# A nanobody on a DUF1579 domain-containing protein: substitutions worked one by one

## The starting design and how it sits

The target is a DUF1579 domain-containing protein from Hyphomonadaceae, and the chain shown may be one domain of it. The binder is a nanobody of 112 residues, and its residues are numbered sequentially along the chain. Three loops, CDR1, CDR2 and CDR3, are the usual means by which a nanobody grips its partner.

Target sequence: MRALLLALAILLTPVAANAQTPPDTAAQHAAMERLTPLVGRWEGIAAVQVPHAITVYQTEDVTTALEGAVMLVRGAGFGTAEHTGDPVFDALAVISYDDQRRMYEFRAYAMGRATTATGEFLGDGQFRWSINPGGPVRIRYTITFTNDTWNEVGEMSSDGGTTWRQTIDLNLHRAP

Starting nanobody: EVQLVESGGGLVQAGGSLRLSCVASGITLNSLVMAWYRQPPGNERDWVATIFLETTFYADSVKGRFTVSRDNAKNTLYLQMNSLEPEDTATYYCWDFDRNIWGQGTLVTVSS

Structure prediction before any mutation:
Amino acid sequence: MRALLLALAILLTPVAANAQTPPDTAAQHAAMERLTPLVGRWEGIAAVQVPHAITVYQTEDVTTALEGAVMLVRGAGFGTAEHTGDPVFDALAVISYDDQRRMYEFRAYAMGRATTATGEFLGDGQFRWSINPGGPVRIRYTITFTNDTWNEVGEMSSDGGTTWRQTIDLNLHRAP
Amino acid sequence: EVQLVESGGGLVQAGGSLRLSCVASGITLNSLVMAWYRQPPGNERDWVATIFLETTFYADSVKGRFTVSRDNAKNTLYLQMNSLEPEDTATYYCWDFDRNIWGQGTLVTVSS
Repeated sequence: MRALLLALAILLTPVAANAQTPPDTAAQHAAMERLTPLVGRWEGIAAVQVPHAITVYQTEDVTTALEGAVMLVRGAGFGTAEHTGDPVFDALAVISYDDQRRMYEFRAYAMGRATTATGEFLGDGQFRWSINPGGPVRIRYTITFTNDTWNEVGEMSSDGGTTWRQTIDLNLHRAP
Repeated sequence: EVQLVESGGGLVQAGGSLRLSCVASGITLNSLVMAWYRQPPGNERDWVATIFLETTFYADSVKGRFTVSRDNAKNTLYLQMNSLEPEDTATYYCWDFDRNIWGQGTLVTVSS
């Protein structure tokens, strides 16, 4: 009964003539598999530069869902190395791959706020996600990772991407 | 209709300070990215500052003098403007990136 209802719900989705290409789920899974070295628990230090230099003790908990089609990244930042007290930063990103646009999509949610970002590989072990909100502002984060290390550098441009200022330098290692 | 409303503008002497506020009607200001822009008389709208979560970014012309912040309890975006100069004279607008909406603007006039 429930399995039949789920199949019926899928079949009731209207398909306009020549309006849609079917999802390429093989491409989606292949793209998401490239991010699997990030799966697991991580901890380390973020050096935040703007407006003032501060140190944040950060954790990341990375899992997958829907048989690897979606990745969940839970990040939290603390004022102490023991991760005690309320986090100063607490976030969730939901990452998927848009096979039509050939881009990763992020829905990022933090402290009651949300935004949508996009991502792409720059090369093996180097992934960039960005927010381009119009005007001259460009915001980007470049993750350089191995199986055991995760560095992430945040940058902003206020001149359309001609010059960049570093905003954060995050360095993580595997947590137990 | 969702609107952003700026307030706190006015006439101030050079060297003075003002704090601008931005609130939304009918929604919570919950976009991760919010910004301040300004339009000097007879000129185009210029970027002033952006806030992404707790990370802040400033145009070179205002760096060290202006501070953008949020107050979750008051659902308000702020622009604290210190050491004001006559070239800061402009209509100031807040902008919600995710909704792509602008406020009506608030005029700041800095006199010598």

Everything below, structures and outcomes alike, is computed: poses are predicted, then judged at the modelled interface, and nothing is measured. The starting design has no settled place on the target, so its contacts cannot be read with any trust. It serves as the first template. Each mutant is compared with the current template and replaces it only if it scores above it.

## Leu32→Asp with Thr56→Arg

Problem: Leu32 lies in CDR1 and Thr56 in CDR2. One substitution trades a greasy side chain for an acid, the other a small polar one for a long base. How does the mutant compare with the template?

Solution: The pair is disfavored by the calculation, and the starting design remains the template. Neither version docks in a trustworthy way, so contacts cannot explain the result, and the two substitutions cannot be told apart.

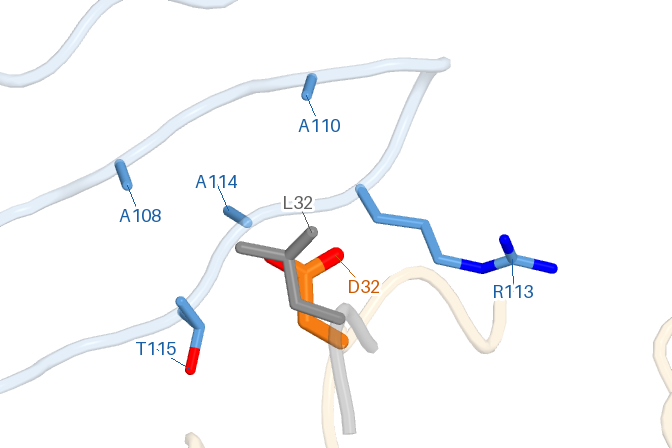
Close-up of Leu32→Asp, with the old side chain in gray, the new one in orange and target residues Ala108, Ala110, Arg113, Ala114 and Thr115 in blue. Each close-up shows one of several predicted models, with close polar atoms joined by dashes; the text goes by what most predictions agree on, which may be fewer bonds.

## Leu53→Lys

Problem: Leu53 sits in CDR2. Lysine is longer and carries a positive charge where leucine is purely hydrophobic. Does the exchange help?

Solution: This mutant scores below the template, which stays as it is. The pose is again unsettled before and after, so the cause stays open.

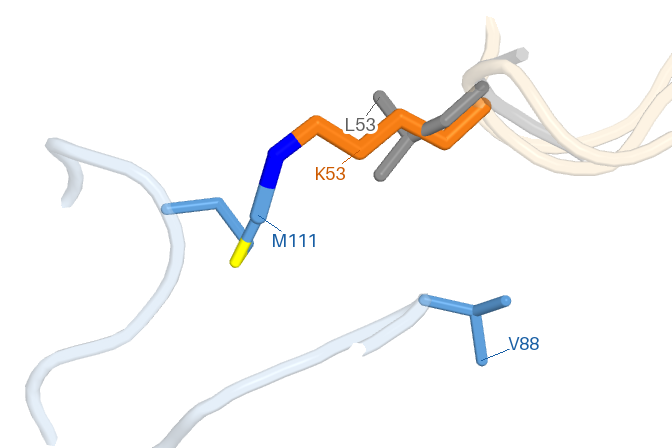
Close-up of Leu53→Lys, the old binder laid onto the new pose, with target residues Val88 and Met111.

## Asp98→Gly

Problem: Asp98 belongs to CDR3. Glycine removes the side chain altogether, and the negative charge with it. What does the calculation make of the loss?

Solution: It disfavors the substitution, and the template is unchanged. No reliable contact is available on either side of the comparison, so the structures offer no explanation.

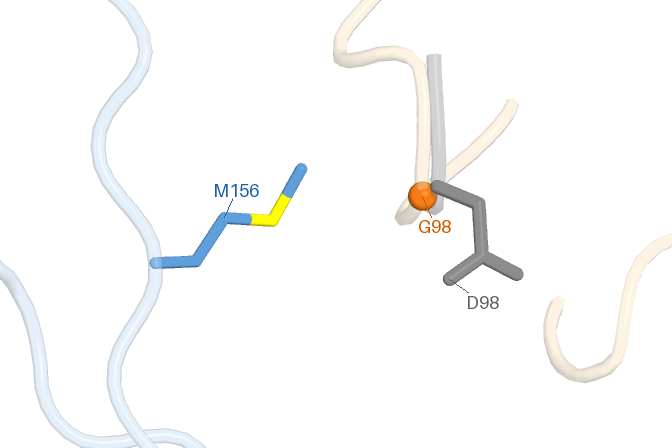
Close-up of Asp98→Gly, the old binder laid onto the new pose, with target residue Met156.

## Phe52→Tyr

Problem: Phe52 is in CDR2. Tyrosine keeps the aromatic ring and adds one hydroxyl group. Is that small change enough to matter?

Solution: The mutant scores above the template and takes its place. Phe52 has no dependable contacts, whereas Tyr52 now rests against the target's Ile131, Ile139 and Met156 and forms a hydrogen bond with the target's Tyr141. A plausible reading is that the site suits a side chain that is mostly greasy but has one polar group to satisfy.

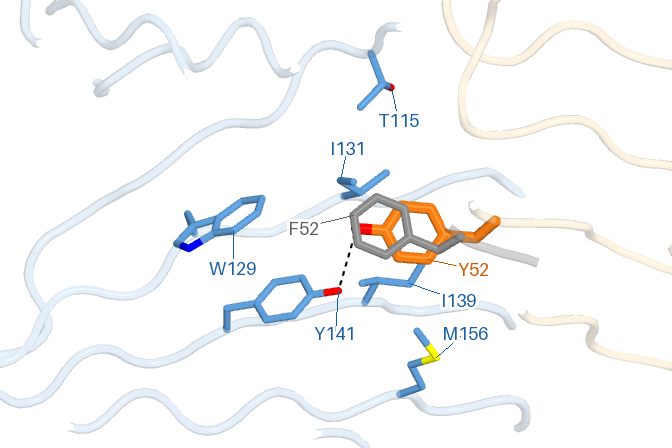
Close-up of Phe52→Tyr with target residues Thr115, Trp129, Ile131, Ile139, Tyr141 and Met156.

## Leu32→Trp with Val33→Gly

Problem: These neighbors are both in CDR1. Position 32 receives a large aromatic side chain while position 33 gives up its side chain entirely. Where does the double mutant land?

Solution: It is favored by the calculation and becomes the template. Leu32 touches the target's Arg113, Ala114 and Thr115; Trp32 keeps these, adds Ala108 and Ile131, and hydrogen-bonds through its side chain to the backbone of Arg113. The backbone pairing between position 32 and Ala114 persists.

Val33 leans on the target's Pro133, a contact that Gly33 reduces to a graze. Meanwhile binder Thr50 gains a hydrogen bond to the backbone of Gly134, and Tyr52 shifts from Met156 toward Pro133. Thr55 loses its contact with Val50. The larger aromatic surface may help, but this trial cannot divide the credit between the two substitutions.

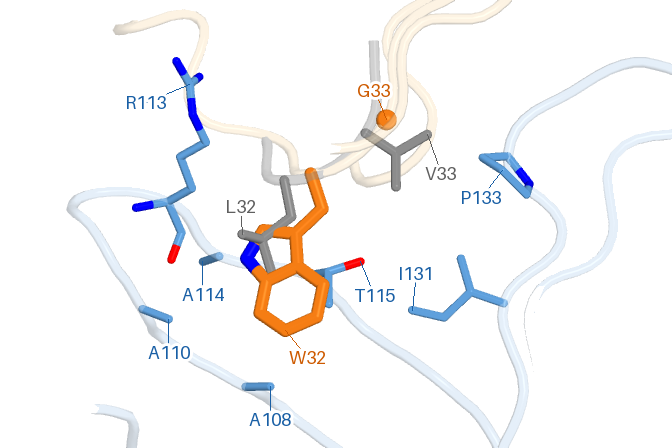
Close-up of Leu32→Trp and Val33→Gly with target residues Ala108, Ala110, Arg113, Ala114, Thr115, Ile131 and Pro133.

## Phe97→Lys

Problem: Phe97 is in CDR3. Lysine replaces an aromatic ring with a flexible chain ending in a positive charge. What follows?

Solution: The mutant scores far above the template and is carried forward. Phe97 lies against the target's Ile131, Asn132 and Pro133. Lys97 keeps all three and adds hydrogen bonds to Thr115 and to the backbone of Thr116. Lysine probably suits this spot because its hydrocarbon stretch can cover greasy neighbors while its charged end finds polar partners. Some CDR1 contacts rearrange: Thr28 now touches Arg113, and Trp32 exchanges Ala108 for Ala110 and drops its hydrogen bond to the backbone of Arg113.

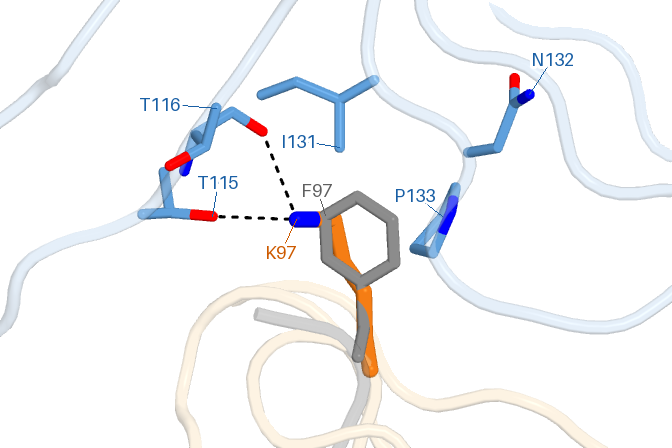
Close-up of Phe97→Lys with target residues Thr115, Thr116, Ile131, Asn132 and Pro133.

## Gly33→Tyr

Problem: Position 33 in CDR1 now holds glycine. Tyrosine would put a large aromatic side chain there. Can the interface use it?

Solution: The substitution is strongly disfavored by the calculation, so Gly33 stays in the template. Gly33 only grazes the target's Pro133, but with Tyr33 the settled pose itself disappears. The likely reason is bulk, in a place that has little room for it.

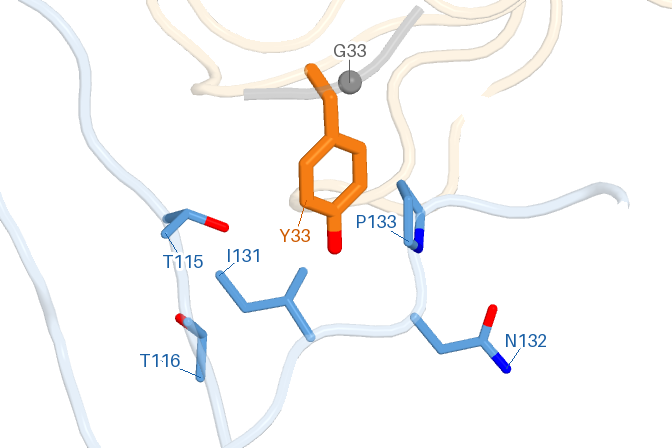
Close-up of Gly33→Tyr with target residues Thr115, Thr116, Ile131, Asn132 and Pro133.

## Thr50→Asn

Problem: Thr50 sits in CDR2. Asparagine is also small and polar, but it has an amide in place of threonine's hydroxyl and methyl groups. Are the two interchangeable?

Solution: They are not, by this calculation: the mutant scores far below the template, which is kept. Thr50 touches the target's Pro133 and Val137 and hydrogen-bonds to the backbone of Gly134. Asn50 bonds to the backbones of both Pro133 and Gly134 but loses its greasy contact with Pro133. Elsewhere, Lys97 lets go of the Thr116 backbone and of Ile131, while Trp32 picks up contacts with Ala108, Arg113 and Ala114. The extra polar bond apparently does not repay what is lost.

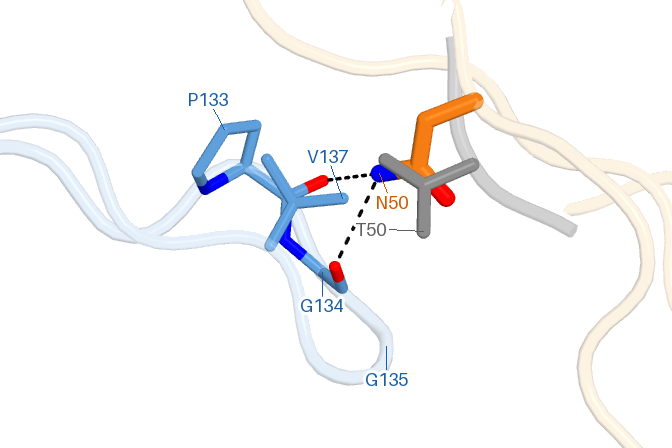
Close-up of Thr50→Asn with target residues Pro133, Gly134, Gly135 and Val137.

## Phe57→Gln

Problem: Phe57 lies toward the end of CDR2. Glutamine swaps its aromatic ring for a polar amide. How does the design fare?

Solution: The mutant falls far below the template, and Phe57 is retained. Phe57 covers the target's Val137, Met156 and Ser158, but Gln57 reaches only Val137. Thr28 also loses Arg113. An amide is probably a poor substitute for a ring beside valine and methionine.

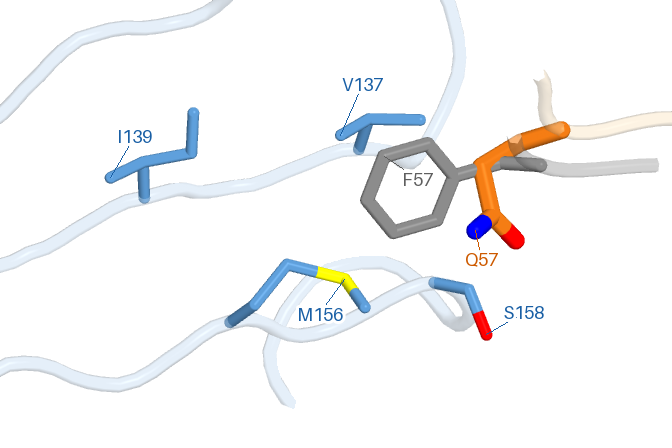
Close-up of Phe57→Gln with target residues Val137, Ile139, Met156 and Ser158.

## Tyr52→Asp with Thr55→Glu

Problem: Both positions are in CDR2, and both would become acidic. Does this part of the interface accept two negative charges?

Solution: The calculation strongly disfavors the pair, so the template does not change. Tyr52 contacts the target's Ile131, Pro133 and Ile139, and Thr55 contacts Met156. With both acids in place, no reliable pose remains. Charge set against such greasy residues is the likely trouble, though the trial does not show which acid matters more.

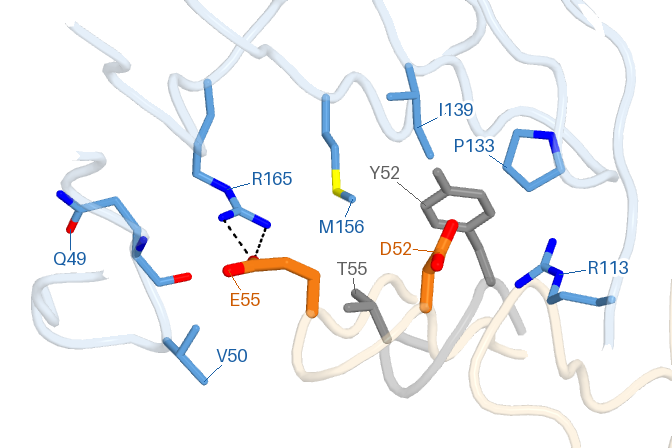
Close-up of Tyr52→Asp and Thr55→Glu with target residues Gln49, Val50, Arg113, Pro133, Ile139, Met156 and Arg165.

## Gly33→Val

Problem: Position 33 in CDR1 is tested with valine, a smaller and greasier side chain than tyrosine. Does it do better than glycine?

Solution: It scores below the template, so Gly33 holds its place. Val33 does make a fuller contact with the target's Pro133, and Trp32 regains Ala108 and the backbone of Arg113. In exchange, Thr50 loses both its hydrogen bond to the backbone of Gly134 and its contact with Val137, and Thr28 loses Arg113. Added bulk at position 33 may be disturbing its neighbors.

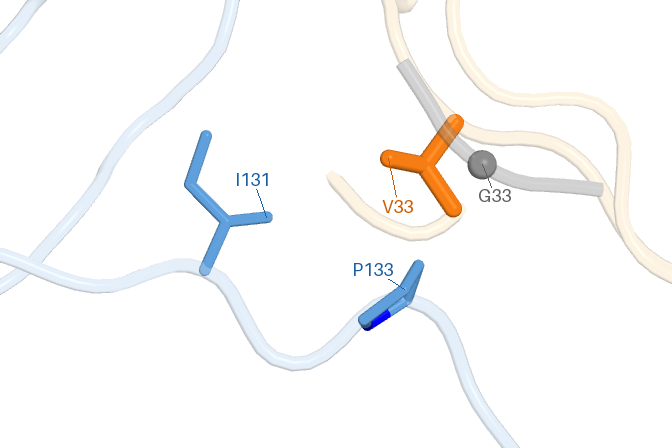
Close-up of Gly33→Val with target residues Ile131 and Pro133.

## Thr55→Ile with Arg99→Ile

Problem: Thr55 is in CDR2 and Arg99 in CDR3. Both become isoleucine, which removes a hydroxyl group from one loop and a positive charge from the other. What is the combined effect?

Solution: The double mutant is favored by the calculation and becomes the template. Thr55 touches only the target's Met156, while Ile55 touches Val50 as well. Arg99 has no lasting partner, and Ile99 merely brushes Arg113. In CDR1, Ile27 and Asn30 now contact Arg113, and the backbone of Thr28 hydrogen-bonds to it; Lys97 gives up Pro133. A greasier residue 55 fits its greasy surroundings, but the gain cannot be assigned to either substitution alone.

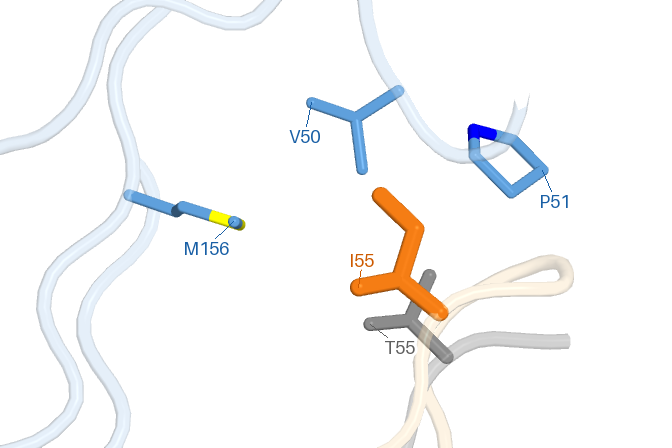
Close-up of Thr55→Ile with target residues Val50, Pro51 and Met156.

## Leu29→Trp

Problem: Leu29 is in CDR1. Tryptophan is much larger and brings an aromatic surface. Does the added size find a use?

Solution: This mutant scores below the template, which is kept. Both Leu29 and Trp29 come only marginally near the target's Arg113, so the larger side chain gains nothing directly. Around it, Ile27 and the backbone of Thr28 lose Arg113, and Ser31 loses Met111, although Trp32 gains Ala108 and Arg113. Size without a contact of its own probably just unsettles the loop.

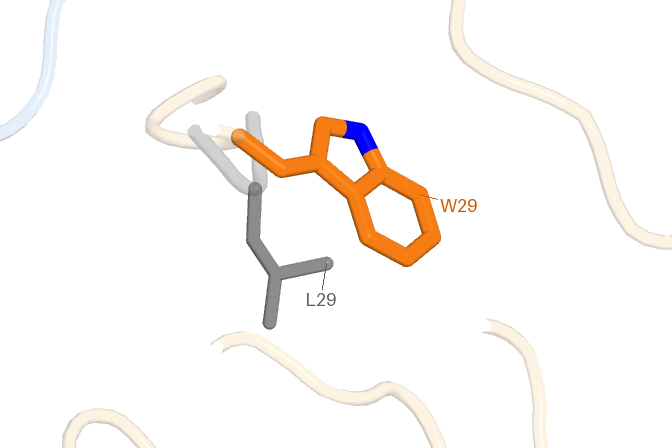
Close-up of Leu29→Trp, the old binder laid onto the new pose, with no target residue close enough to be drawn.

## Trp32→Phe

Problem: Position 32 in CDR1 is revisited with phenylalanine, which is still aromatic but smaller than tryptophan. Does the size of the ring system matter?

Solution: The mutant scores level with the template, so the template is left alone. Trp32 touches the target's Ala110, Met111, Thr115 and Ile131. Phe32 gives up Met111 and Ile131 but reaches Ala108, Tyr109, Arg113 and Ala114. Against this, Ile27, Thr28 and Asn30 lose their hold on Arg113, and the binder's Arg70 comes close to that same residue, like charge to like. The gains and losses seem to balance.

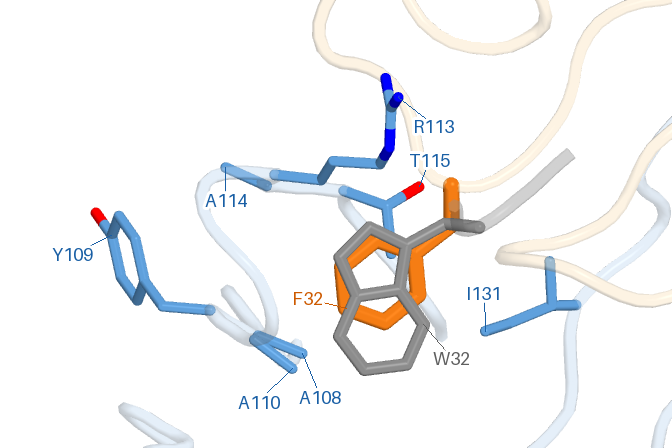
Close-up of Trp32→Phe with target residues Ala108, Tyr109, Ala110, Arg113, Ala114, Thr115 and Ile131.

## Trp32→Tyr with Gly33→Pro

Problem: Two CDR1 neighbors change together. Tyrosine keeps an aromatic ring at 32, while proline brings a rigid ring to 33. How does the pair score?

Solution: Far below the template, which stands. Tyr32 looks well connected, touching the target's Ala108, Ala110, Arg113, Ala114 and Thr115 and hydrogen-bonding to the backbone of Ala110. Pro33 contacts Pro133. Yet Ile27 and Thr28 lose Arg113, Ser31 loses Met111, and Arg70 again nears Arg113. Proline's stiffness may strain the loop, but the two substitutions are not separated here.

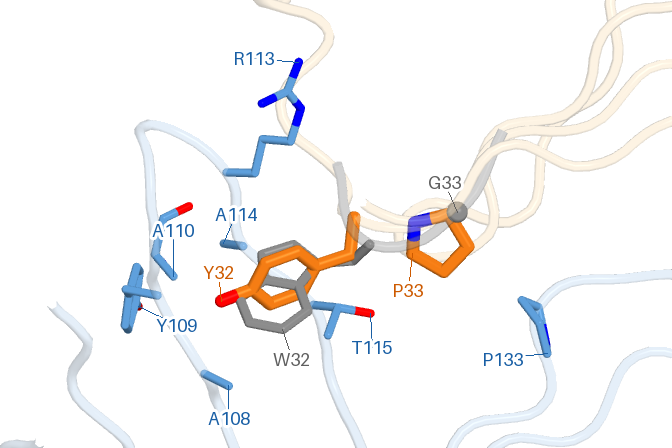
Close-up of Trp32→Tyr and Gly33→Pro with target residues Ala108, Tyr109, Ala110, Arg113, Ala114, Thr115 and Pro133.

## Met34→Val with Glu54→Leu

Problem: Met34 is in CDR1 and Glu54 in CDR2. The first change trims a hydrophobic side chain; the second replaces an acid with a greasy one. Is the result an improvement?

Solution: The pair is disfavored, and the template remains. Position 34 merely skims the target's Pro133 in both versions. Glu54 has no lasting partner, whereas Leu54 finds Pro51. However, Asn30 loses Arg113, and both Ser31 and Trp32 lose Met111. One new greasy contact seems not to cover those losses, and the share of each substitution is unknown.

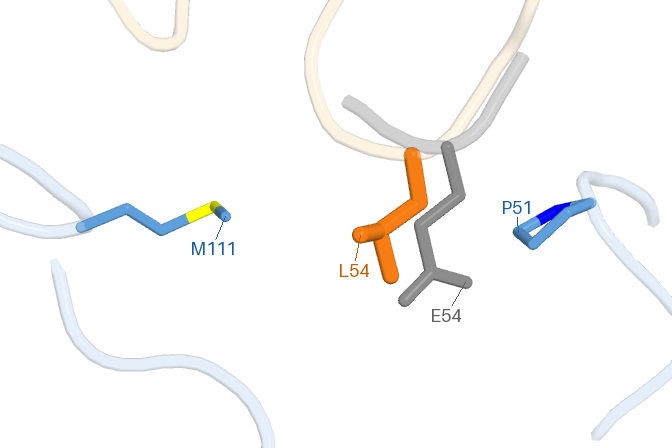
Close-up of Glu54→Leu with target residues Pro51 and Met111.

## Tyr52→Lys with Phe57→Gly

Problem: Both residues are aromatic and both are in CDR2. One becomes a charged chain, and the other loses its side chain. Can the interface do without the two rings?

Solution: The mutant scores far below the template, which again stays. Tyr52 touches the target's Ile131, Pro133 and Ile139 and hydrogen-bonds to Tyr141; Phe57 covers Val137 and Met156. Once both are replaced, the prediction no longer yields a dependable pose. Loss of aromatic surface is the likely cause, with the blame between the two undivided.

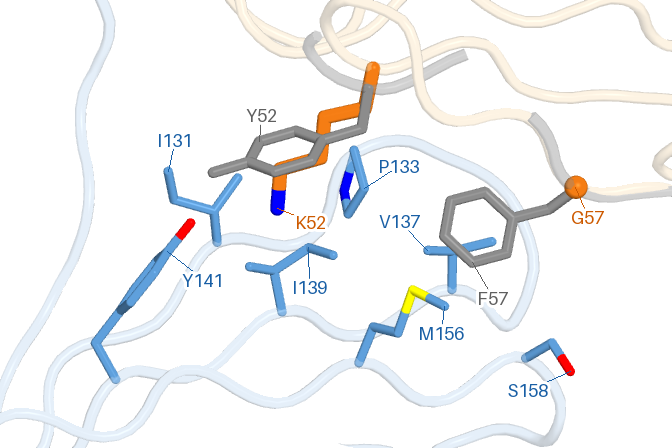
Close-up of Tyr52→Lys and Phe57→Gly, the mutant laid onto the earlier design's pose, with target residues Ile131, Pro133, Val137, Ile139, Tyr141, Met156 and Ser158.

## The final design

The last template, the mutant that introduced Ile55 and Ile99, is the best design overall. It carries Leu32→Trp, Val33→Gly, Phe52→Tyr, Thr55→Ile, Phe97→Lys and Arg99→Ile. It scores far above the starting design, and its predicted pose is a confident one.

Final nanobody: EVQLVESGGGLVQAGGSLRLSCVASGITLNSWGMAWYRQPPGNERDWVATIYLEITFYADSVKGRFTVSRDNAKNTLYLQMNSLEPEDTATYYCWDKDINIWGQGTLVTVSS

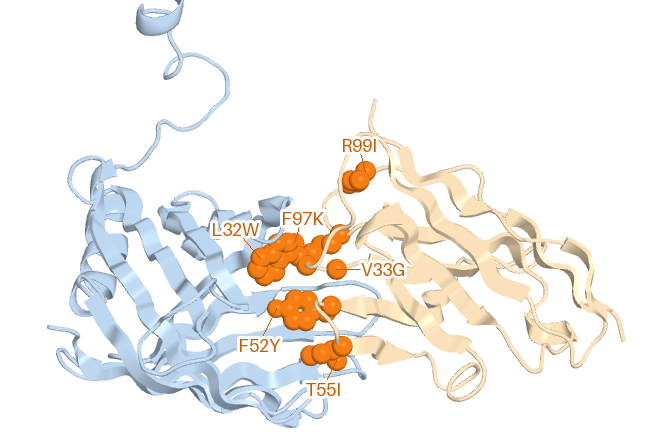
The whole final complex, with the target in pale blue, the binder in pale orange and the side chains that differ from the start as orange spheres.

## What this target wants from a binder

The predictions favor a CDR2 that lays greasy and aromatic side chains over the target's Ile131, Pro133, Val137, Ile139 and Met156. Position 52 does best with tyrosine, which also reaches Tyr141. Phe57 is worth keeping, since glutamine alone costs a great deal there. Thr50 combines a small greasy contact with a hydrogen bond to the backbone of Gly134, and asparagine does not replace it. Isoleucine at 55 is promising, but it was tested only alongside Arg99→Ile.

In CDR3, position 97 calls for a long chain with a charged end: lysine serves both Ile131 and the polar partners Thr115 and Thr116. Nearby, Asp96 forms a salt bridge with the target's Arg113 and Asp98 hydrogen-bonds to Thr115. These acids look worth keeping, although Asp96 was never varied and Asp98 was tested only before a settled pose existed.

In CDR1, position 32 accepts tryptophan or phenylalanine about equally. Position 33 is best left as glycine, since both valine and tyrosine score lower.

What to avoid follows from the same results: bulk at 33, a larger residue at 29, and loss of greasy surface at 57. Acids at 52 and 55 together are also a poor choice, as is any change that wins one contact while loosening the CDR1 residues around Arg113 and Met111.